# Mutating a nanobody against the DRBM domain of ribonuclease 3

Our target was the DRBM domain of ribonuclease 3 from Oleidesulfovibrio alaskensis.

Target sequence: DAKSTLQELTQRLFKERPVYTLLGSSGPEHEKIFKVRLLLPDGRALETEGQSVKRAEQKAAGLALELLEG

Starting nanobody, numbered sequentially rather than by an antibody scheme: QVQLVETGGGLVQPGGSLRLSCTASGFSVGDSAMYWVRQAPGKGLEWLSGISGRRGYTSYARSVKGRFTISRDNAKNTLYLQMNSLQPDDTAVYFCVKVEGLYGSDRGKEYWGQGTQVTVSS

The two are predicted to dock like this:
């Protein structure tokens, strides 16, 4: 899973872990969209959305892996 | 109890420079992950630059790399953004943000200052 992989990578590179912040939600109760921000240990930040906080976080981690390894 | 106060904004001509300050209380700047964002009129938030906690790694958005420099002065508990070669597109309200990680979790909380206006105009 992308969050675990990102945590291992950032611990190896920076000896710190990523931090996820819930920015909010929108939409009707049964179709809420959650927005999160991921702060990487190198100071970079990413924002993503998803149908759950976990899905938004996993998407952010996936993008972060591409940035750190690409 | 965490407070962030931005200062140093103002009116500047194109090509000019400004240094923004973010004075912190309730936590140590030298141990905290922090970043600068801005919001131009009618636009969303744009992340500009960040500094990691204790280790002090810095990073920059491509739009400001080479022109802006993030730094901190731990004795004054203050984060800085040195902005050079300012252009009208840099006109915005600038905010500093502190990220606090929650112990035992990968989640965190953000604390925001009130922002400072930067206007670049001839």
């Amino acid at each position: 899973d992308a969050k675990s992989t990102l945590q291992e990578l950032t611990q190896r590179l920076f000896k710190e872990r990523p931090v996820y912040t819930l920015l909010g939600s929108s939409g009707p109760e049964h179709e809420k969209i959650f927005k999160v921000r991921l702060l990487l240990p190198d100071g970079r930040a990413l924002e993503t959305e998803g149908q759950s906080v976990k899905r938004a976080e996993q998407k952010a981690a996936g993008l972060a892996l591409e940035l750190l390894e690409g | 109890q965490v407070q962030l106060v931005e200062t140093g904004g103002g009116l500047v001509q194109p090509g000019g420079s400004l240094r923004l300050s973010c004075t912190a209380s309730g936590f140590s700047v030298g141990d905290s992950a922090m970043y600068w964002v801005r919001q131009a009129p009618g636009k969303g938030l744009e992340w500009l630059s960040g500094i990691s906690g204790r280790r002090g790694y810095t990073s920059y958005a491509r739009s400001v790399k080479g022109r802006f420099t993030i730094s901190r002065d731990n004795a004054k508990n203050t984060l800085y953004l040195q902005m050079n070669s300012l252009q009208p597109d840099d006109t915005a309200v600038y905010f500093c943000v502190k990220v606090e990680g929650l112990y035992g979790s990968d989640r965190g909380k953000e604390y925001w200052g009130q922002g400072t206006q930067v206007t670049v105009s001839s």

Every structure and binding effect here was computed, not measured, and may be mistaken.

## 1. E110I

In silico, E110I sharply lowered affinity for the target. Glu110, in the binder's CDR3, had rested against target Thr21 and Arg37 and formed a salt bridge with the arginine. Isoleucine offered no charge, which may explain why this mutant could not be placed reliably on the target.

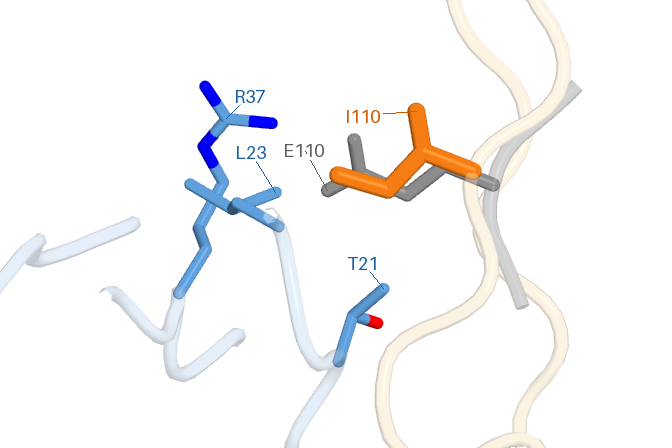
E110I laid onto the earlier pose near target Thr21 and Arg37, with the old side chain gray, the new one orange and target residues blue. Dashes in these pictures mark polar contacts in a single prediction; some don't hold up in repeat predictions, and the text doesn't count them.

## 2. R107Y

With R107Y, the modelled binder appeared to bind far less tightly. Arg107, also in CDR3, had paired with Glu57 on a target helix, despite the like charge of target Lys3 nearby. Tyrosine could not make that salt bridge, and no convincing complex emerged.

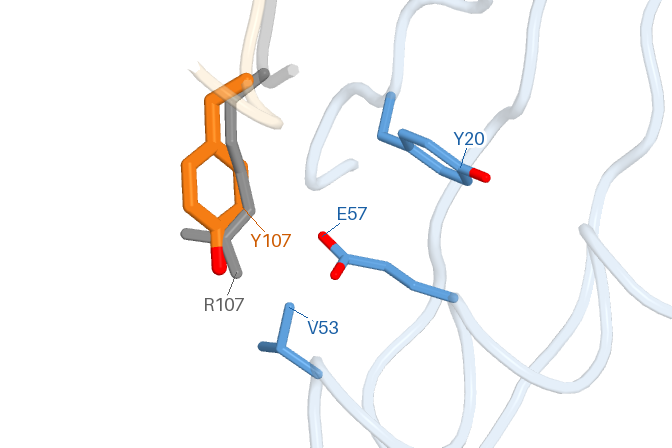
R107Y with target Tyr20, Val53 and Glu57.

## 3. R107W

The R107W mutant probably bound much worse, going by the prediction. Its placement was uncertain too, so we cannot say what tryptophan touched. Apparently neither aromatic residue could replace a positive charge facing target Glu57.

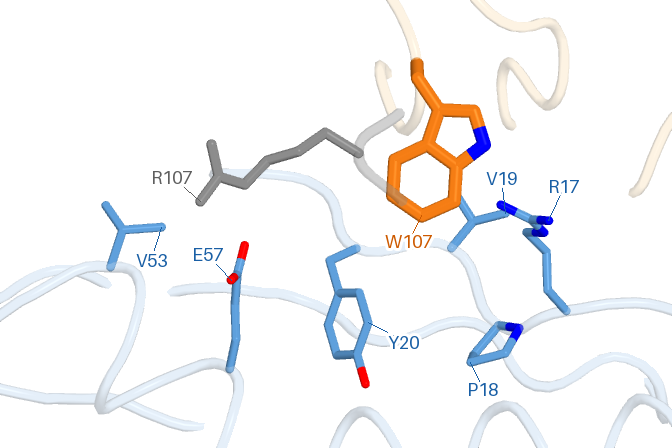
R107W laid onto the earlier pose, with target Tyr20, Val53 and Glu57.

## 4. G108N

The G108N mutant showed far poorer predicted binding. Gly108 in CDR3 had made a backbone-to-backbone hydrogen bond with Tyr20 on a target strand. Why should a side chain matter to a backbone bond? Perhaps that close approach needed glycine's small size or flexibility, though the mutant gave no dependable structure to check.

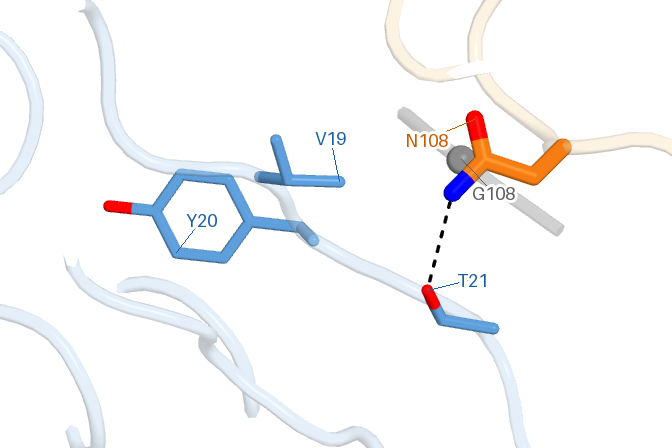
G108N beside target Val19, Tyr20 and Thr21.

## 5. G101V

Against the running best, still the starting design, G101V was predicted to improve binding. Gly101 in CDR3 had only grazed target Val19, whereas valine packed against it, plausibly covering a hydrophobic spot on the strand.

Other contacts shifted too. Binder Arg55 gained a salt bridge with target Glu16, and the binder's Gly108 backbone gained a hydrogen bond to target Thr21. Binder Tyr35 and Val99 lost their packing on target Leu39 and Val19, respectively. G101V was carried forward.

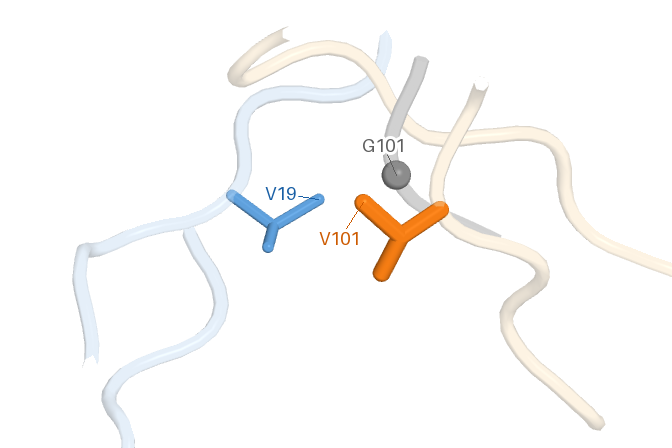
G101V beside target Val19.

## 6. A33Y

In silico, A33Y lowered affinity. Ala33 in CDR1 had scarcely reached target Leu39. Tyrosine lay against it and hydrogen-bonded to target Glu16, while binder Ser52 gained a hydrogen bond to the backbone of target Pro41. But binder Arg55 lost its salt bridge with Glu16, and that cost may have outweighed the gains.

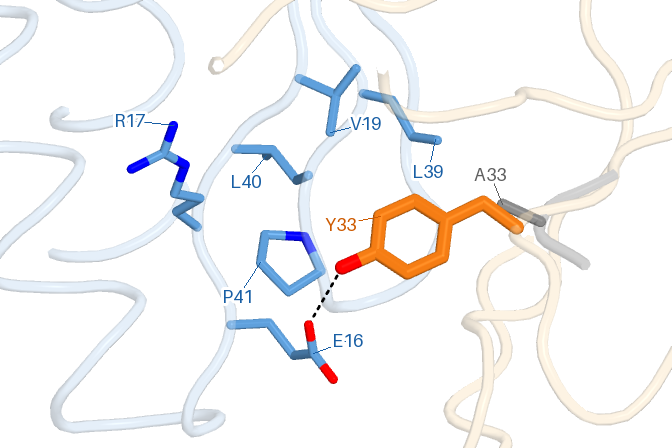
A33Y with target Glu16, Leu39 and Pro41.

## 7. D106T

With D106T, the binder appeared to bind less tightly in the model. In the running best, CDR3's Asp106 packed against target Tyr20 and shared a backbone hydrogen bond with it. Threonine kept both and also touched target Arg17, so the contacts did not explain the decline. Losing negative charge may have mattered, since Asp106 had paired with target Lys3 in the starting design.

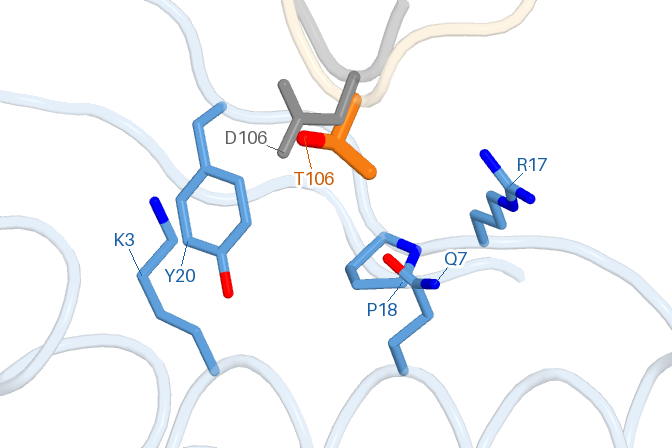
D106T with target Lys3, Arg17 and Tyr20.

## 8. Y57R

By prediction, the Y57R mutant bound the target better. Tyr57 in CDR2 had leaned on target Phe14 and Asp42. Arginine preserved that packing, hydrogen-bonded to the backbones of target Phe14 and Pro41, and took over the salt bridge to target Glu16 from binder Arg55. A long side chain with a positive tip seemed well suited to this acidic region. This became the running best.

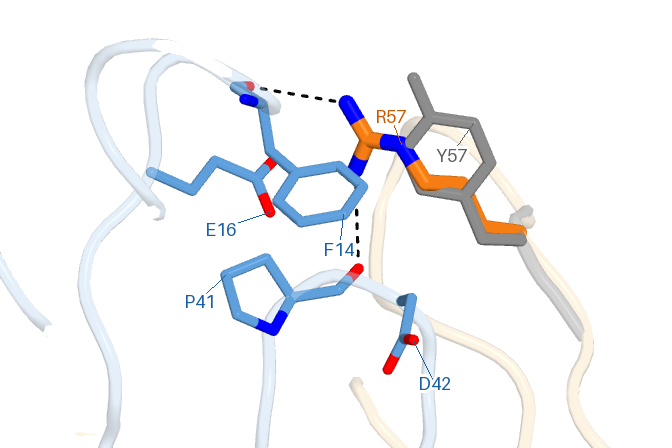
Y57R among target Phe14, Glu16, Pro41 and Asp42.

## 9. Y35F

The Y35F mutant showed better computed binding. Notice that it gave up a hydrogen bond: Tyr35 in CDR1 had both bonded to and packed against target Arg37, and phenylalanine kept only the packing. Perhaps the hydroxyl cost more to strip of water than its bond repaid, but the contacts alone did not explain the gain. The mutation was kept.

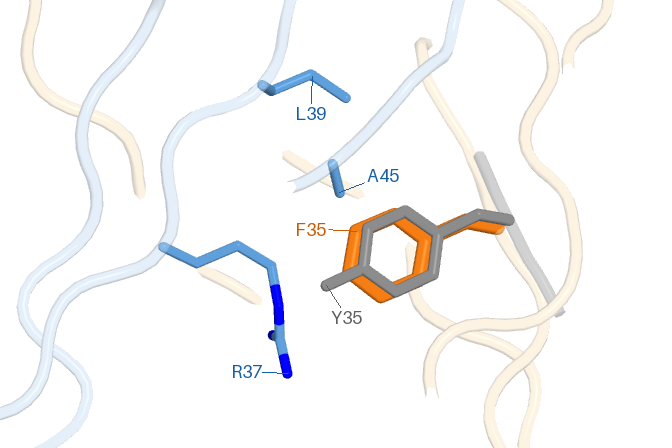
Y35F with target Arg37, Leu39 and Ala45.

## 10. V99D

Against the running best, V99D was predicted to leave a far poorer binder. Val99 in CDR3 had sat against Leu39 on a target strand, and with aspartate the binding arrangement became uncertain. Pressing a charge against a hydrophobic surface was the likely problem.

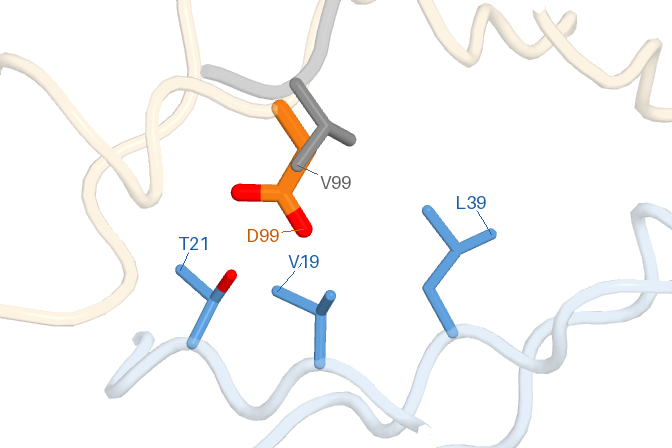
V99D laid onto the earlier pose, with target Val19, Thr21 and Leu39.

## 11. D106F

In silico, D106F greatly reduced affinity. Binder Asp106 had held target Tyr20 through packing and a backbone hydrogen bond, but the mutant yielded no trustworthy complex. Phenylalanine removed the charge, as threonine had, and its bulk may also have disturbed the backbone pairing.

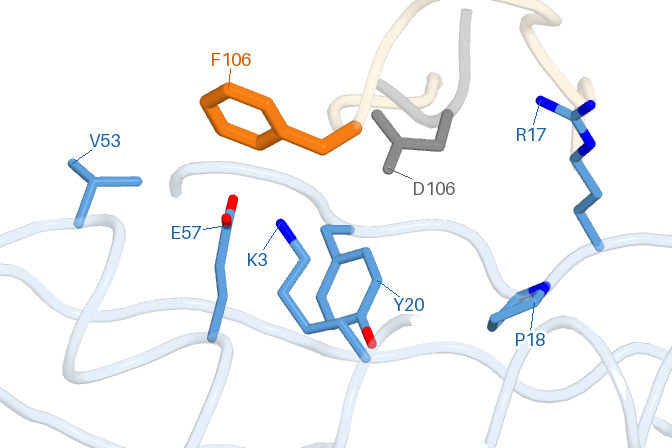
D106F with target Lys3, Arg17, Tyr20 and Glu57.

## 12. R107S

With R107S, the binder was expected to bind less tightly. Serine at this CDR3 position gave up the salt bridge to target Glu57 and only brushed target Val19 and Tyr20. A small residue had now fallen short too, suggesting that bulk was not the aromatics' only problem.

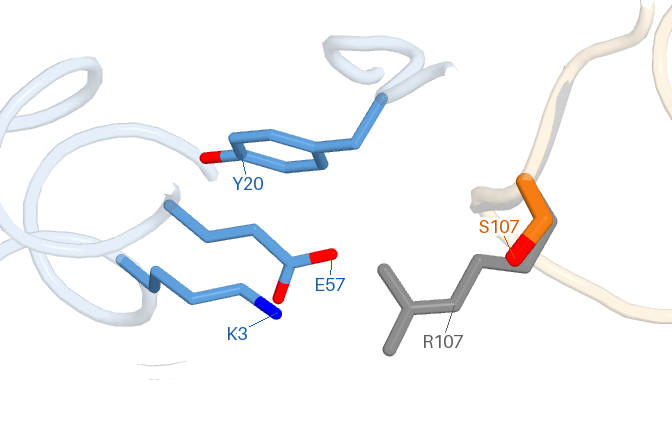
R107S with target Lys3, Tyr20 and Glu57.

## 13. D106T

The D106T mutant, this time also carrying Y57R+Y35F, bound much worse than the running best in the prediction. Threonine again retained the contacts with target Tyr20 and added packing on target Arg17. So the same local contacts came with a larger penalty in this background, and they did not tell us why.

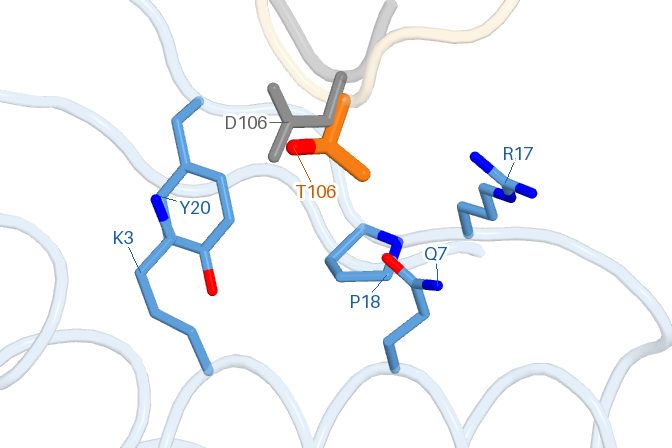
D106T with target Lys3, Gln7, Arg17 and Tyr20.

## 14. E110D

The E110D mutant showed much poorer predicted binding, and its position on the target was unresolved. This CDR3 mutation kept the charge and removed just one methylene group. Glutamate's reach therefore seemed important for lying along target Thr21 and pairing with target Arg37.

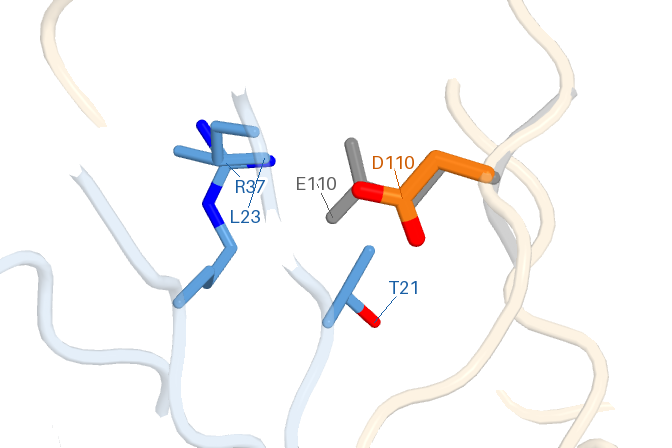
E110D laid onto the earlier pose, with target Thr21, Leu23 and Arg37.

## 15. S59E

Against the running best, S59E was predicted to make a better binder. Ser59 in CDR2 had hydrogen-bonded to the backbone of target Asp42 and touched target Gly43 and Arg44. Glutamate lost that bond and the Gly43 contact, but packed against Asp42 and Arg44 and formed a salt bridge with Arg44. That attraction presumably outweighed repulsion from Asp42. S59E joined the running best.

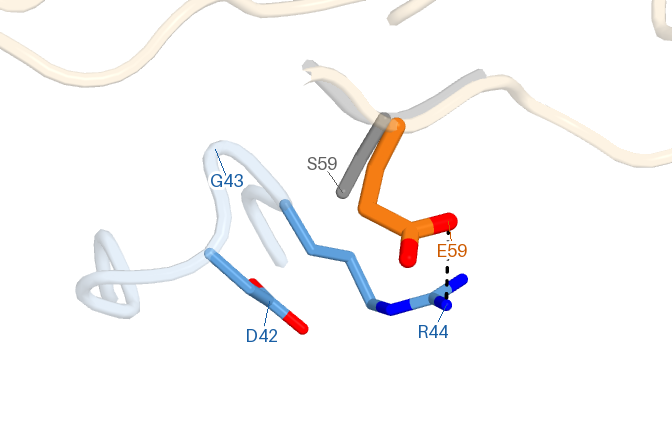
S59E beside target Asp42, Gly43 and Arg44.

## 16. R107V

In silico, R107V lowered affinity steeply. Like serine, valine lost the CDR3 salt bridge to target Glu57 and made only glancing contact with target Val19 and Tyr20. Binder Glu59 also lost its salt bridge with target Arg44, which may have added to the cost.

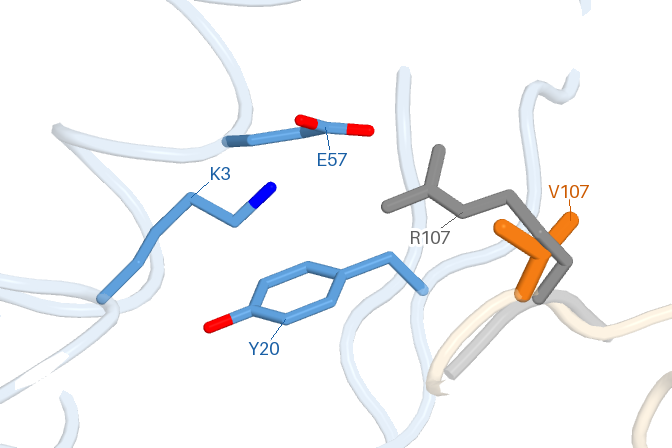
R107V with target Lys3, Tyr20 and Glu57.

## 17. F35Y

With F35Y, the modelled binder appeared to bind far less tightly. Restoring the CDR1 hydroxyl restored the hydrogen bond to target Arg37, with packing retained. The contacts again offered no explanation, but both directions of this swap favored phenylalanine, so it stayed.

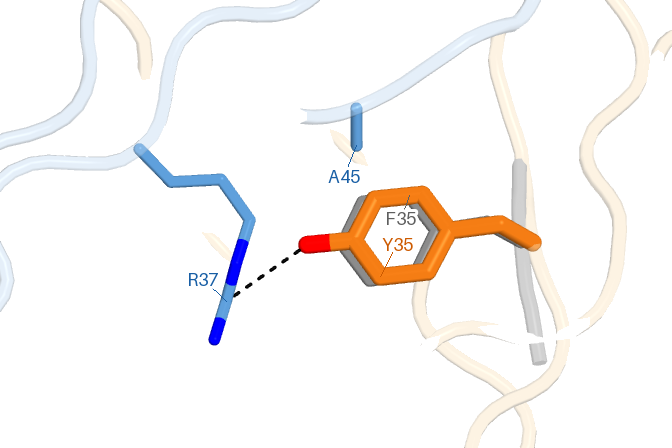
F35Y with target Arg37 and Ala45.

## What this target wants from a binder

The overall best carried Y35F+Y57R+S59E+G101V. It was predicted to bind far better than the starting nanobody, with a confidently modelled interface.

Final sequence: QVQLVETGGGLVQPGGSLRLSCTASGFSVGDSAMFWVRQAPGKGLEWLSGISGRRGRTEYARSVKGRFTISRDNAKNTLYLQMNSLQPDDTAVYFCVKVEVLYGSDRGKEYWGQGTQVTVSS

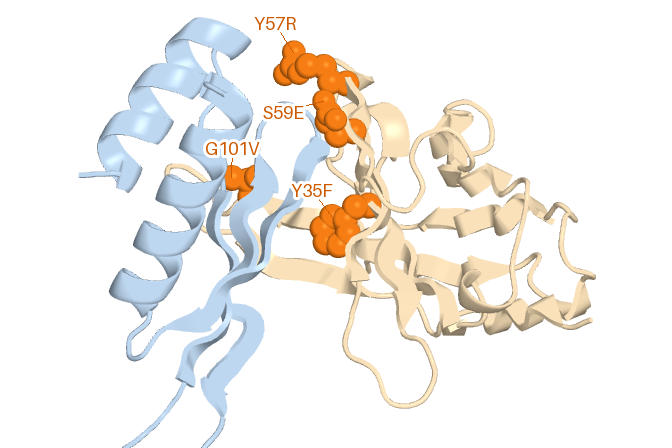
The final complex, with the target pale blue, the binder pale orange and the mutated side chains as orange spheres.

So what did the predictions favor? In CDR3, they favored Asp106 and Gly108 pairing with the backbone of target Tyr20, and hydrophobic Val99 and Val101 covering target Leu39 and Val19. They also favored long, charged side chains: binder Arg107 for target Glu57, and binder Glu110 for target Arg37.

In CDR2, they favored complementary charges, with Arg57 facing target Glu16 and Glu59 facing target Arg44. In CDR1, Phe35 suited target Arg37. Framework Trp47 rested on target Arg44 and Ala45, though it was never varied.

As for what to avoid in the binder, the predictions argued against removing the charges at 106, 107 or 110, shortening Glu110, putting an acid at 99, or putting asparagine at 108. They also argued against tyrosine at 33 or 35, where an added hydrogen bond came with weaker predicted binding.